User: A methionine on a helix of this Bacillaceae tRNA methyltransferase sits against three side chains of my nanobody. How do replacements there and elsewhere in the interface affect binding?

Target: MKLIQNMVNYKVNIITGAELFKYARQFNVKISREDAEKIADYVRGKQLDIFDDEARSKALKDIAKITSPLTAKEINRVFVLLAK

Starting nanobody: QVQLQESGGGLVQPGGSLRLSCAASGFRVRFAILYWVRQAPEKGLEWVSTIISFWGTTYYKDSVKGRFTVSRDNAKNTLYLQMNSLKPEDAAQYYCAKWSGSPGSFSDDSGDGGYRGQGTQVTVSS

Predicted structure:
């Protein structure tokens, strides 16, 4: 069992659009409030494992479709930073 | 390269307080997932607290909840553990660790990987 991975995945799966937008601004990740809400709605309840390459890639493709390729690129930057 | 240096340990009486510091280099605390573990003699590493710096989200082992507070100062690239109402069972070598999705220099008892410092000793005596 990966305790800290589980903590991160849990937070991702319950994050609200308001939280995502707030954190994005704090860390200069460029996403709109509208896109933040769409991303939060997309991830809620999916039990997404951002540390699994296939699950992460699928999520990024889906996020690009519901928002934009540029927004998905910004979200991927966050995933990469968290995994380092 | 990733380096962590713990400090702030010492001897305190039961009920006392200590503030541990963890100076980080080779990465930005701002984007890191950091945690504290501790080890008493002849025991394994025990997880104490985690901070997901990007979100500011914190987690605590039940036995320290309400007594310990993990925090960070992004400008100083430093992690802190404020320990209040210390008990004899809190006596241990305390390590700060940077979590990594890739194998680092050690694994803790929780199965997570990462990098840690040399530790700082906390002694609680009556």
């Amino acid at each position: 069992m990966k305790l800290i991975q589980n903590m991160v995945n849990y937070k991702v799966n319950i994050i609200t659009g308001a939280e995502l937008f707030k954190y994005a601004r704090q860390f200069n990740v460029k996403i709109s409030r509208e896109d933040a809400e769409k991303i939060a709605d997309y991830v809620r309840g999916k039990q997404l494992d951002i540390f699994d390459d296939e699950a992460r890639s699928k999520a990024l493709k889906d996020i690009a479709k519901i928002t934009s390729p540029l927004t998905a690129k910004e979200i991927n930057r966050v995933f990469v930073l968290l995994a380092k | 390269q990733v380096q962590l240096q713990e400090s702030g340990g010492g001897l305190v009486q039961p009920g006392g307080s200590l503030r541990l510091s963890c100076a980080a280099s080779g990465f930005r605390v701002r984007f890191a997932i950091l945690y504290w573990v501790r080890q008493a003699p002849e025991k394994g590493l025990e997880w104490v607290s985690t901070i997901i710096s990007f979100w500011g989200t914190t987690y605590y082992k039940d036995s320290v909840k309400g007594r310990f507070t993990v925090s960070r100062d992004n400008a100083k690239n430093t992690l802190y553990l404020q320990m209040n109402s210390l008990k004899p069972e809190d006596a241990a070598q305390y390590y700060c660790a940077k979590w990594s999705g890739s194998p680092g220099s050690f694994s803790d008892d929780s199965g997570d990987g990462g990098y840690r410092g040399q530790g700082t000793q906390v002694t609680v005596s009556s």

Model: Every structure and binding effect here is predicted, and none of these binders has been made or assayed. Numbering is sequential along each chain, not by an antibody scheme. Each variant is built on and compared with the template, the best design so far.

User: Nanobody Y59 in CDR2 rests on that methionine, target M7, and hydrogen-bonds to its backbone. If we make Y59H, do we lose affinity?

Model: No, predicted affinity is kept. Histidine still touches M7 without the hydrogen bond, which suggests the bond is dispensable. A tie leaves the template unchanged.

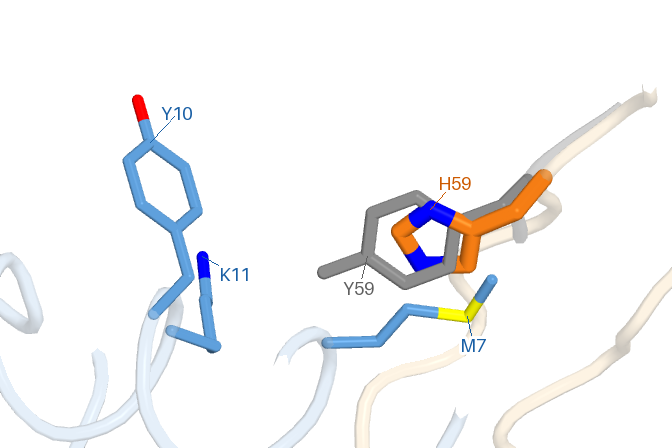
Y59H beside target M7, Y10 and K11, with the old side chain gray, the new one orange and target residues blue. Only one of the repeated predictions is pictured each time, with dashes for its possible hydrogen bonds; the text follows the consensus of the predictions, so the two can differ.

User: F31 in CDR1 leans on target F27. Would F31H disrupt binding?

Model: No, modelled binding looks undisturbed. Histidine meets F27 too, so a more polar ring seems acceptable.

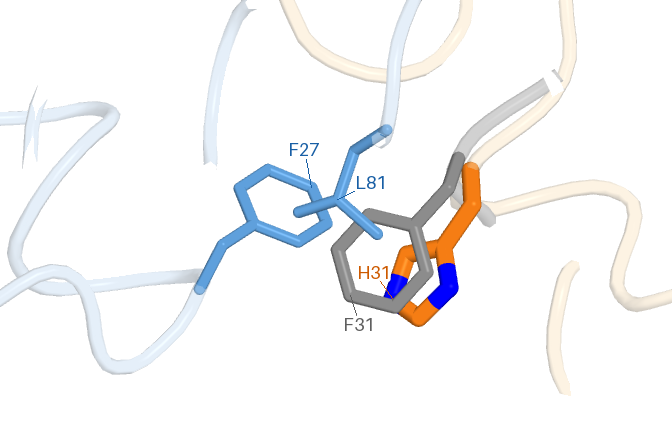
F31H beside target F27 and L81.

User: Besides that F31 contact, D112 in CDR3 touches target I4 and hydrogen-bonds to the backbone of L3 and I4. Is binding lost with F31L/D112A?

Model: No, it's predicted to be preserved. Leucine keeps target F27, while alanine makes no lasting contact. Nanobody S102 gains a backbone hydrogen bond with target A83, so gains and losses may cancel.

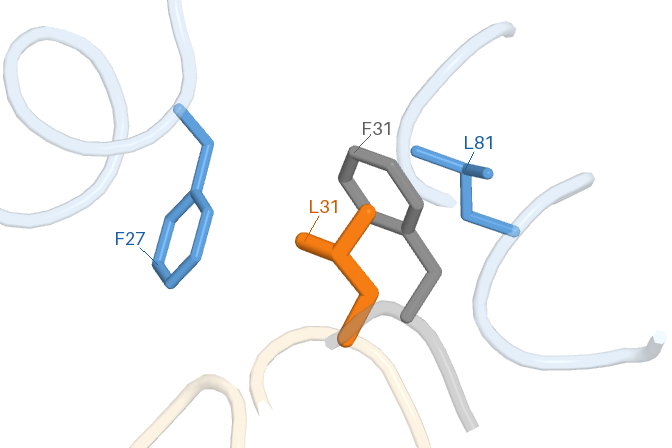
F31L beside target F27 and L81.

User: Y35 in CDR1 contacts target I4. I'm tempted to drop Y35I from the panel. Would that mean missing a better binder?

Model: No, drop it; predicted binding declines. No reliable pose emerges, but isoleucine may be too short to cover I4.

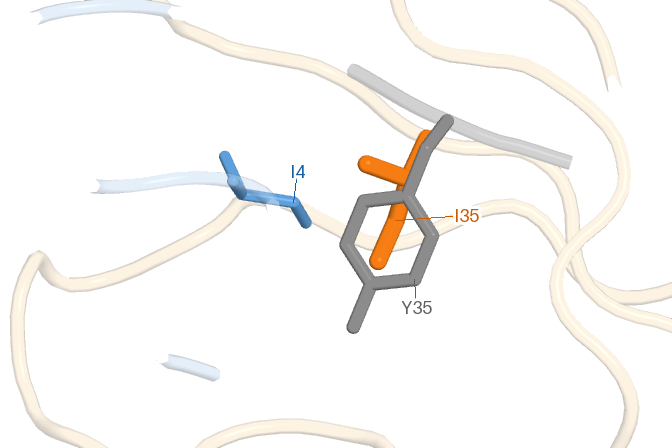
Y35I beside target I4.

User: W99 in CDR3 lies against target I4, Q5 and F51. If we make W99Q, do we lose affinity?

Model: Yes, computed affinity falls, and the placement becomes uncertain. This largely hydrophobic patch probably suits a broad ring better than a polar amide.

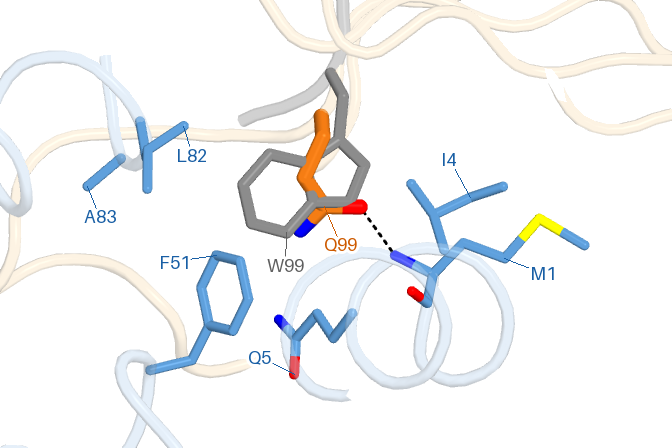
W99Q among target residues including I4, Q5 and F51.

User: W55 in CDR2 touches target K11, V12, I15, Y23 and L82, and its backbone hydrogen-bonds to Y23. Would W55F disrupt binding?

Model: No, predicted binding looks undisturbed. Those contacts all persist, while nanobody I52 picks up target M7 and nanobody F54 picks up target L81. A smaller aromatic apparently suffices.

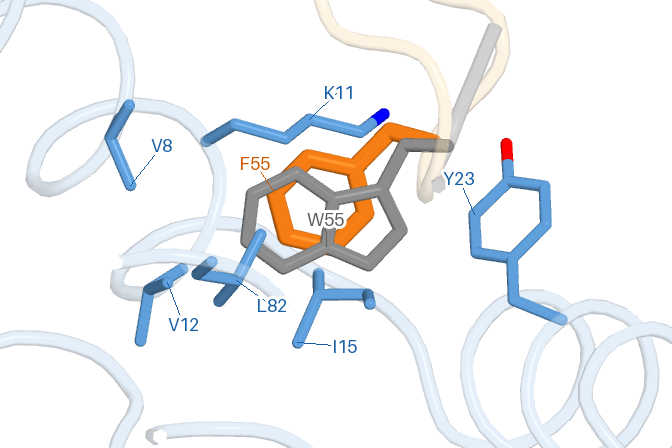
W55F among target V8, K11, V12, I15, Y23 and L82.

User: G101 in CDR3 shares a backbone hydrogen bond with target A83. Is binding lost with G101Y?

Model: No, the prediction is a gain, and this variant becomes the template. Tyrosine keeps that bond, reaches target Q5, F51, F79 and A83, and hydrogen-bonds to the F51 backbone, though nanobody W99 loses Q5. It likely covers hydrophobic surface that glycine leaves bare.

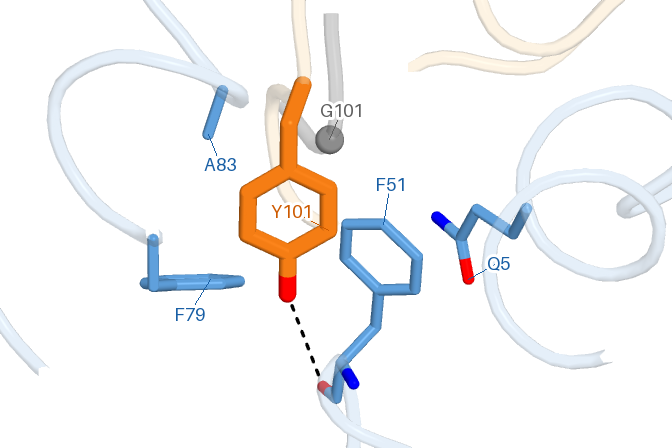
G101Y among target Q5, F51, F79 and A83.

User: T50 in CDR2 sits against target M7. Would dropping T50E mean missing a better binder?

Model: No, drop it; predicted binding declines sharply. There is no dependable pose, but burying a longer, charged side chain against methionine is probably costly.

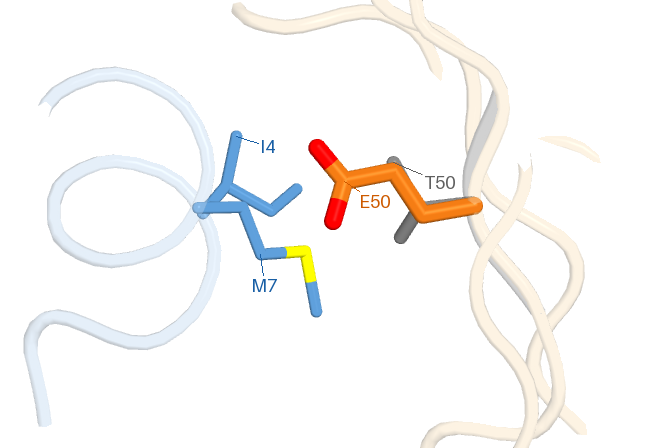
T50E laid onto the template's pose, beside target I4 and M7.

User: S100 in CDR3 only grazes target A83 and K84. If we make S100A, do we lose affinity?

Model: No, expected affinity is kept. Alanine is just as peripheral, so the hydroxyl seems to add little.

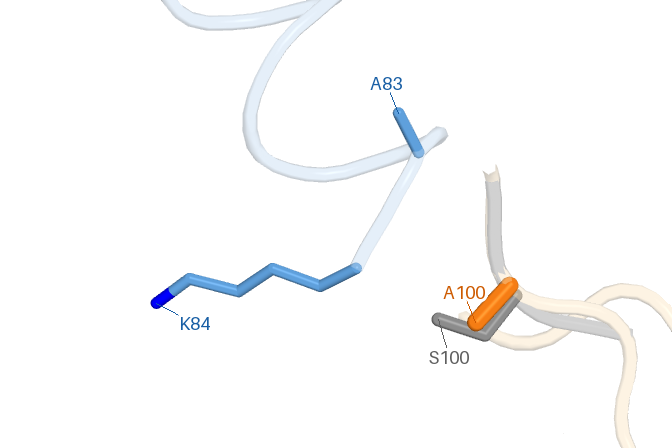
S100A beside target A83 and K84.

User: Y59 has its packing and hydrogen bond with target M7, while D112 now just brushes target M1 and Q5. Would Y59L/D112P disrupt binding?

Model: Yes, modelled binding is severely disrupted, with no trustworthy pose. Proline may distort CDR3, or leucine may fit M7 poorly; the two effects can't be separated.

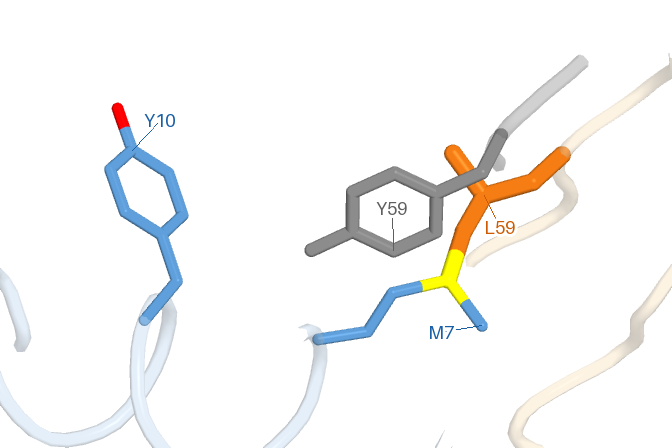
Y59L beside target M7 and Y10.

User: F54 contacts target F27 and L82, and W55 contacts target V8, K11, V12 and Y23. Is binding lost with F54K/W55Y?

Model: Yes, predicted binding declines steeply, and the pose is unresolved. A charge against that hydrophobic pair is a plausible cause, though the tyrosine may contribute.

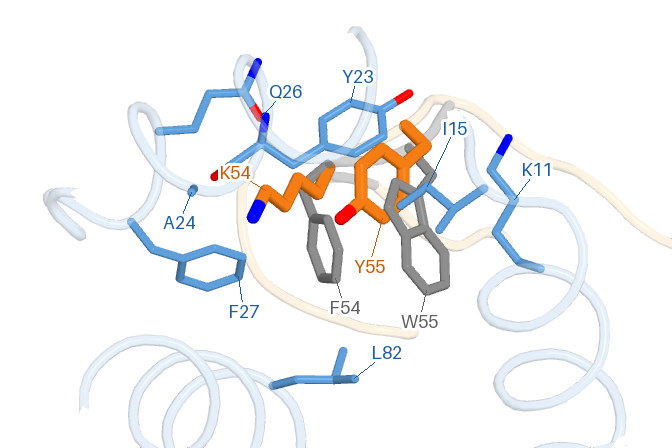
F54K/W55Y laid onto the template's pose, near target K11, Y23, F27 and L82.

User: D109 in CDR3 hardly reaches target M1 and L3. Would I miss a better binder by skipping D109M?

Model: No, it's expected to bind about the same. Methionine finds no stable partner, suggesting this position lies outside the working interface.

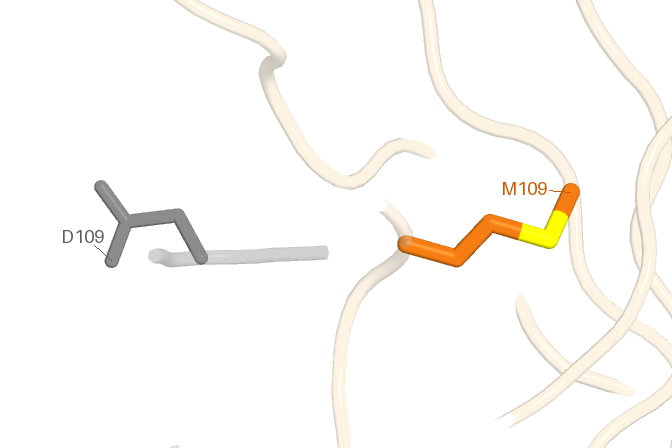
D109M, with the template laid onto the new pose and no target residue close enough to draw.

User: Back to Y59, packed and hydrogen-bonded against target M7, and D112, skimming target M1 and Q5. If we make Y59V/D112K, do we lose affinity?

Model: Yes, computed affinity falls. Valine touches M7 without the hydrogen bond, and lysine has no steady partner. Since histidine also loses that bond, the missing ring or the reversed charge seems a likelier cause.

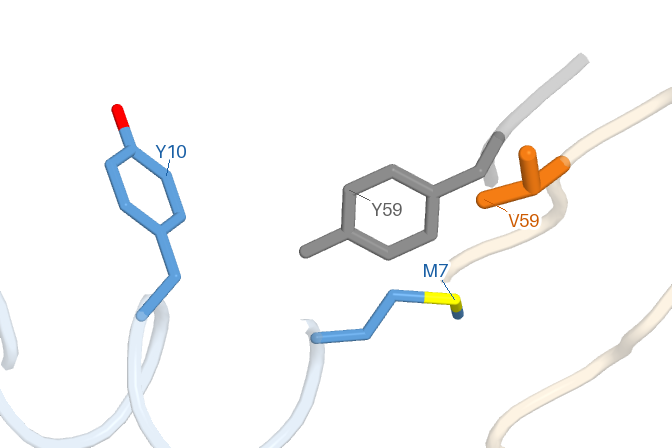
Y59V beside target M7 and Y10.

User: T57 in CDR2 grazes target K11. Y101 covers target Q5, F51, F79 and A83, hydrogen-bonding to F51 and A83. Would T57D/Y101L disrupt binding?

Model: No, it enhances predicted binding, and both replacements enter the template. Aspartate forms a salt bridge with K11, while leucine keeps the F51 and A83 packing and the A83 bond. Nanobody W99 gains target A83, D112 regains its hold on target I4, and Y59 loses its hydrogen bond. The charge pair may drive the gain, but neither replacement is tried alone.

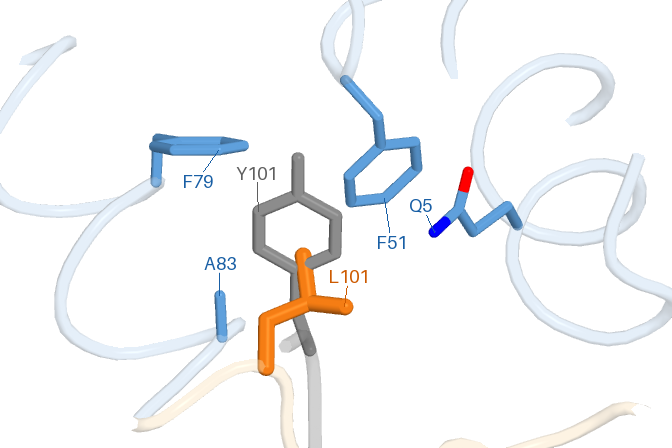
Y101L among target Q5, F51, F79 and A83.

User: F31 now rests on target Q26 and F27. Is binding lost with F31L alone?

Model: No, modelled binding improves, so F31L joins the template. Leucine touches the same two residues, so the contacts don't explain why. The earlier tie involves both D112A and a different template, and either could mask a benefit.

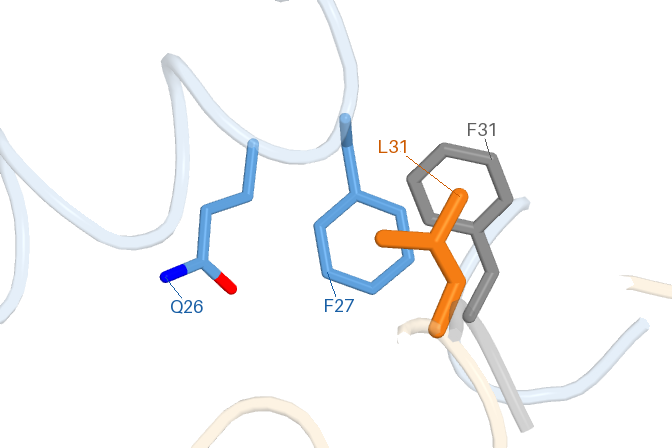
F31L beside target Q26 and F27.

User: W99 now spans target I4, F51, L82 and A83, while S102 brushes target A83 and K84. I'm tempted to drop W99R/S102Y. Would I miss a better binder?

Model: No, drop it; predicted binding is far weaker, with no convincing pose. Arginine probably suits this hydrophobic patch poorly, as glutamine seems to, though S102Y may share the blame.

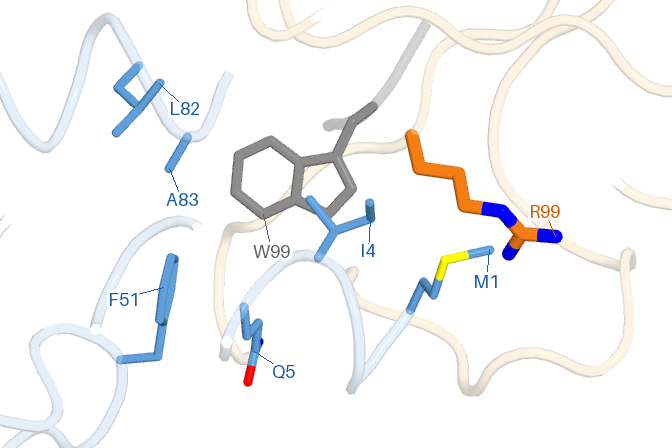
W99R among target residues including I4, F51, L82 and A83.

User: S100 and S102 both lightly touch target A83 and K84. If we make S100G/S102Y, do we lose affinity?

Model: Yes, expected affinity falls. Glycine stays marginal, tyrosine makes no lasting contact, and nanobody D112 loses its bonds to target L3 and I4 along with its I4 packing. One or both replacements may reshape CDR3.

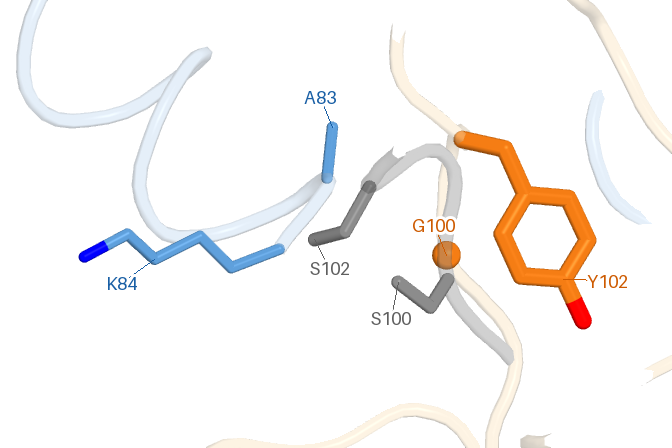
S100G/S102Y beside target A83 and K84.

User: D57 pairs with target K11, and W99 covers target I4, F51, L82 and A83. Would D57W/W99Y disrupt binding?

Model: Yes, computed binding is badly disrupted. W57 lies against target Y10, K11 and I14, without the salt bridge. Y99 keeps target I4 and F51 and hydrogen-bonds to Q5, but gives up L82 and A83. Either loss could outweigh the new contacts.

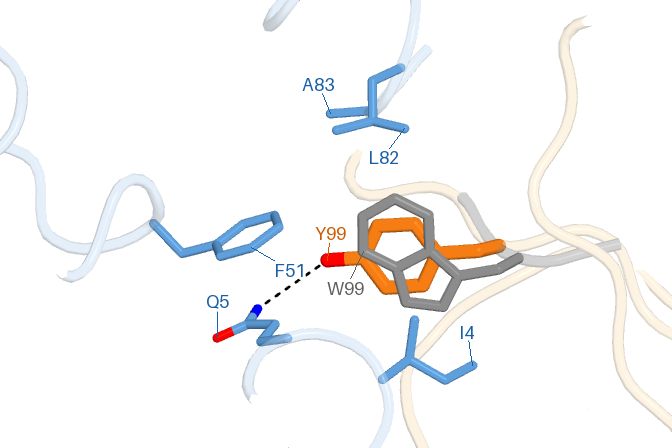
W99Y among target I4, Q5, F51, L82 and A83.

User: D112 touches target K2 and I4 and hydrogen-bonds to the backbone of L3 and I4. Is binding lost with D112M?

Model: No, it's predicted to be preserved. Methionine settles against L3 and I4, perhaps making up for the hydrogen bonds with hydrophobic contact. The template keeps D112.

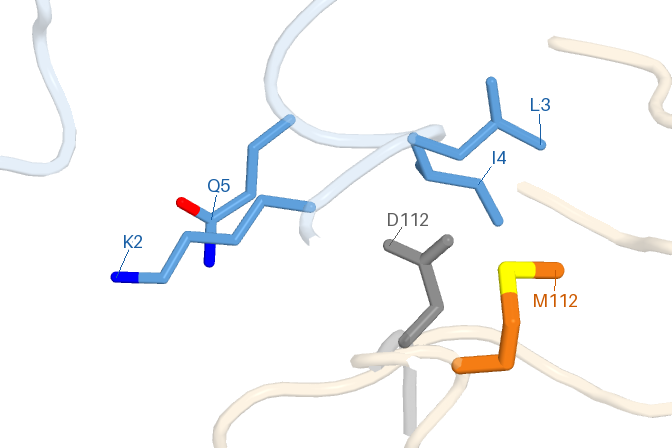
D112M beside target K2, L3, I4 and Q5.

User: Which design ranks highest overall?

Model: The one carrying F31L/T57D/G101L relative to the start, which it far exceeds in predicted binding, with a confidently modelled interface.

Final nanobody: QVQLQESGGGLVQPGGSLRLSCAASGFRVRLAILYWVRQAPEKGLEWVSTIISFWGDTYYKDSVKGRFTVSRDNAKNTLYLQMNSLKPEDAAQYYCAKWSLSPGSFSDDSGDGGYRGQGTQVTVSS

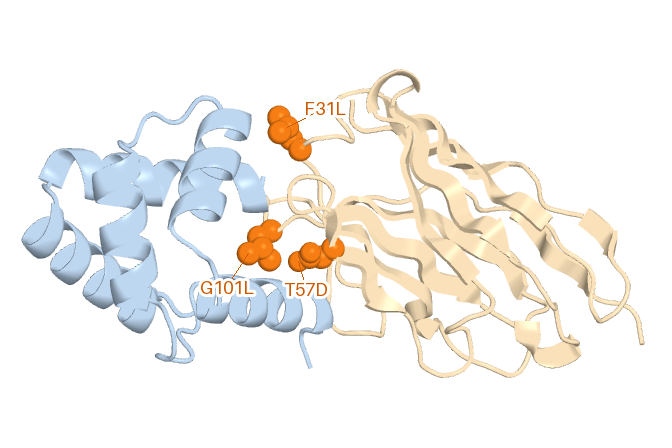
The whole final complex, with the target pale blue, the nanobody pale orange and the side chains that differ from the start as orange spheres.

User: What does this target want from a binder?

Model: The predictions favor broad hydrophobic coverage. Nanobody W99 and Y35 supply large aromatic rings against target I4, with W99 extending to target F51, L82 and A83. Position 101 favors leucine or tyrosine over glycine to reach target F51, and position 31 favors leucine against target Q26 and F27. Framework W47, a small uncharged T50 and a ring at 59 surround target M7. Nanobody F54 and either tryptophan or phenylalanine at 55 cover the surface around target Y23 and F27.

Around that core, the favored design pairs D57 with target K11 and hydrogen-bonds to the target backbone through K98, L101 and D112, although methionine also serves at 112.

The predictions disfavor a charge at 50, isoleucine at 35 and every tried departure from W99. Lysine at 54, aliphatic residues at 59, proline or lysine at 112, glycine at 100 and tyrosine at 102 also warrant caution, though that evidence comes only from paired replacements.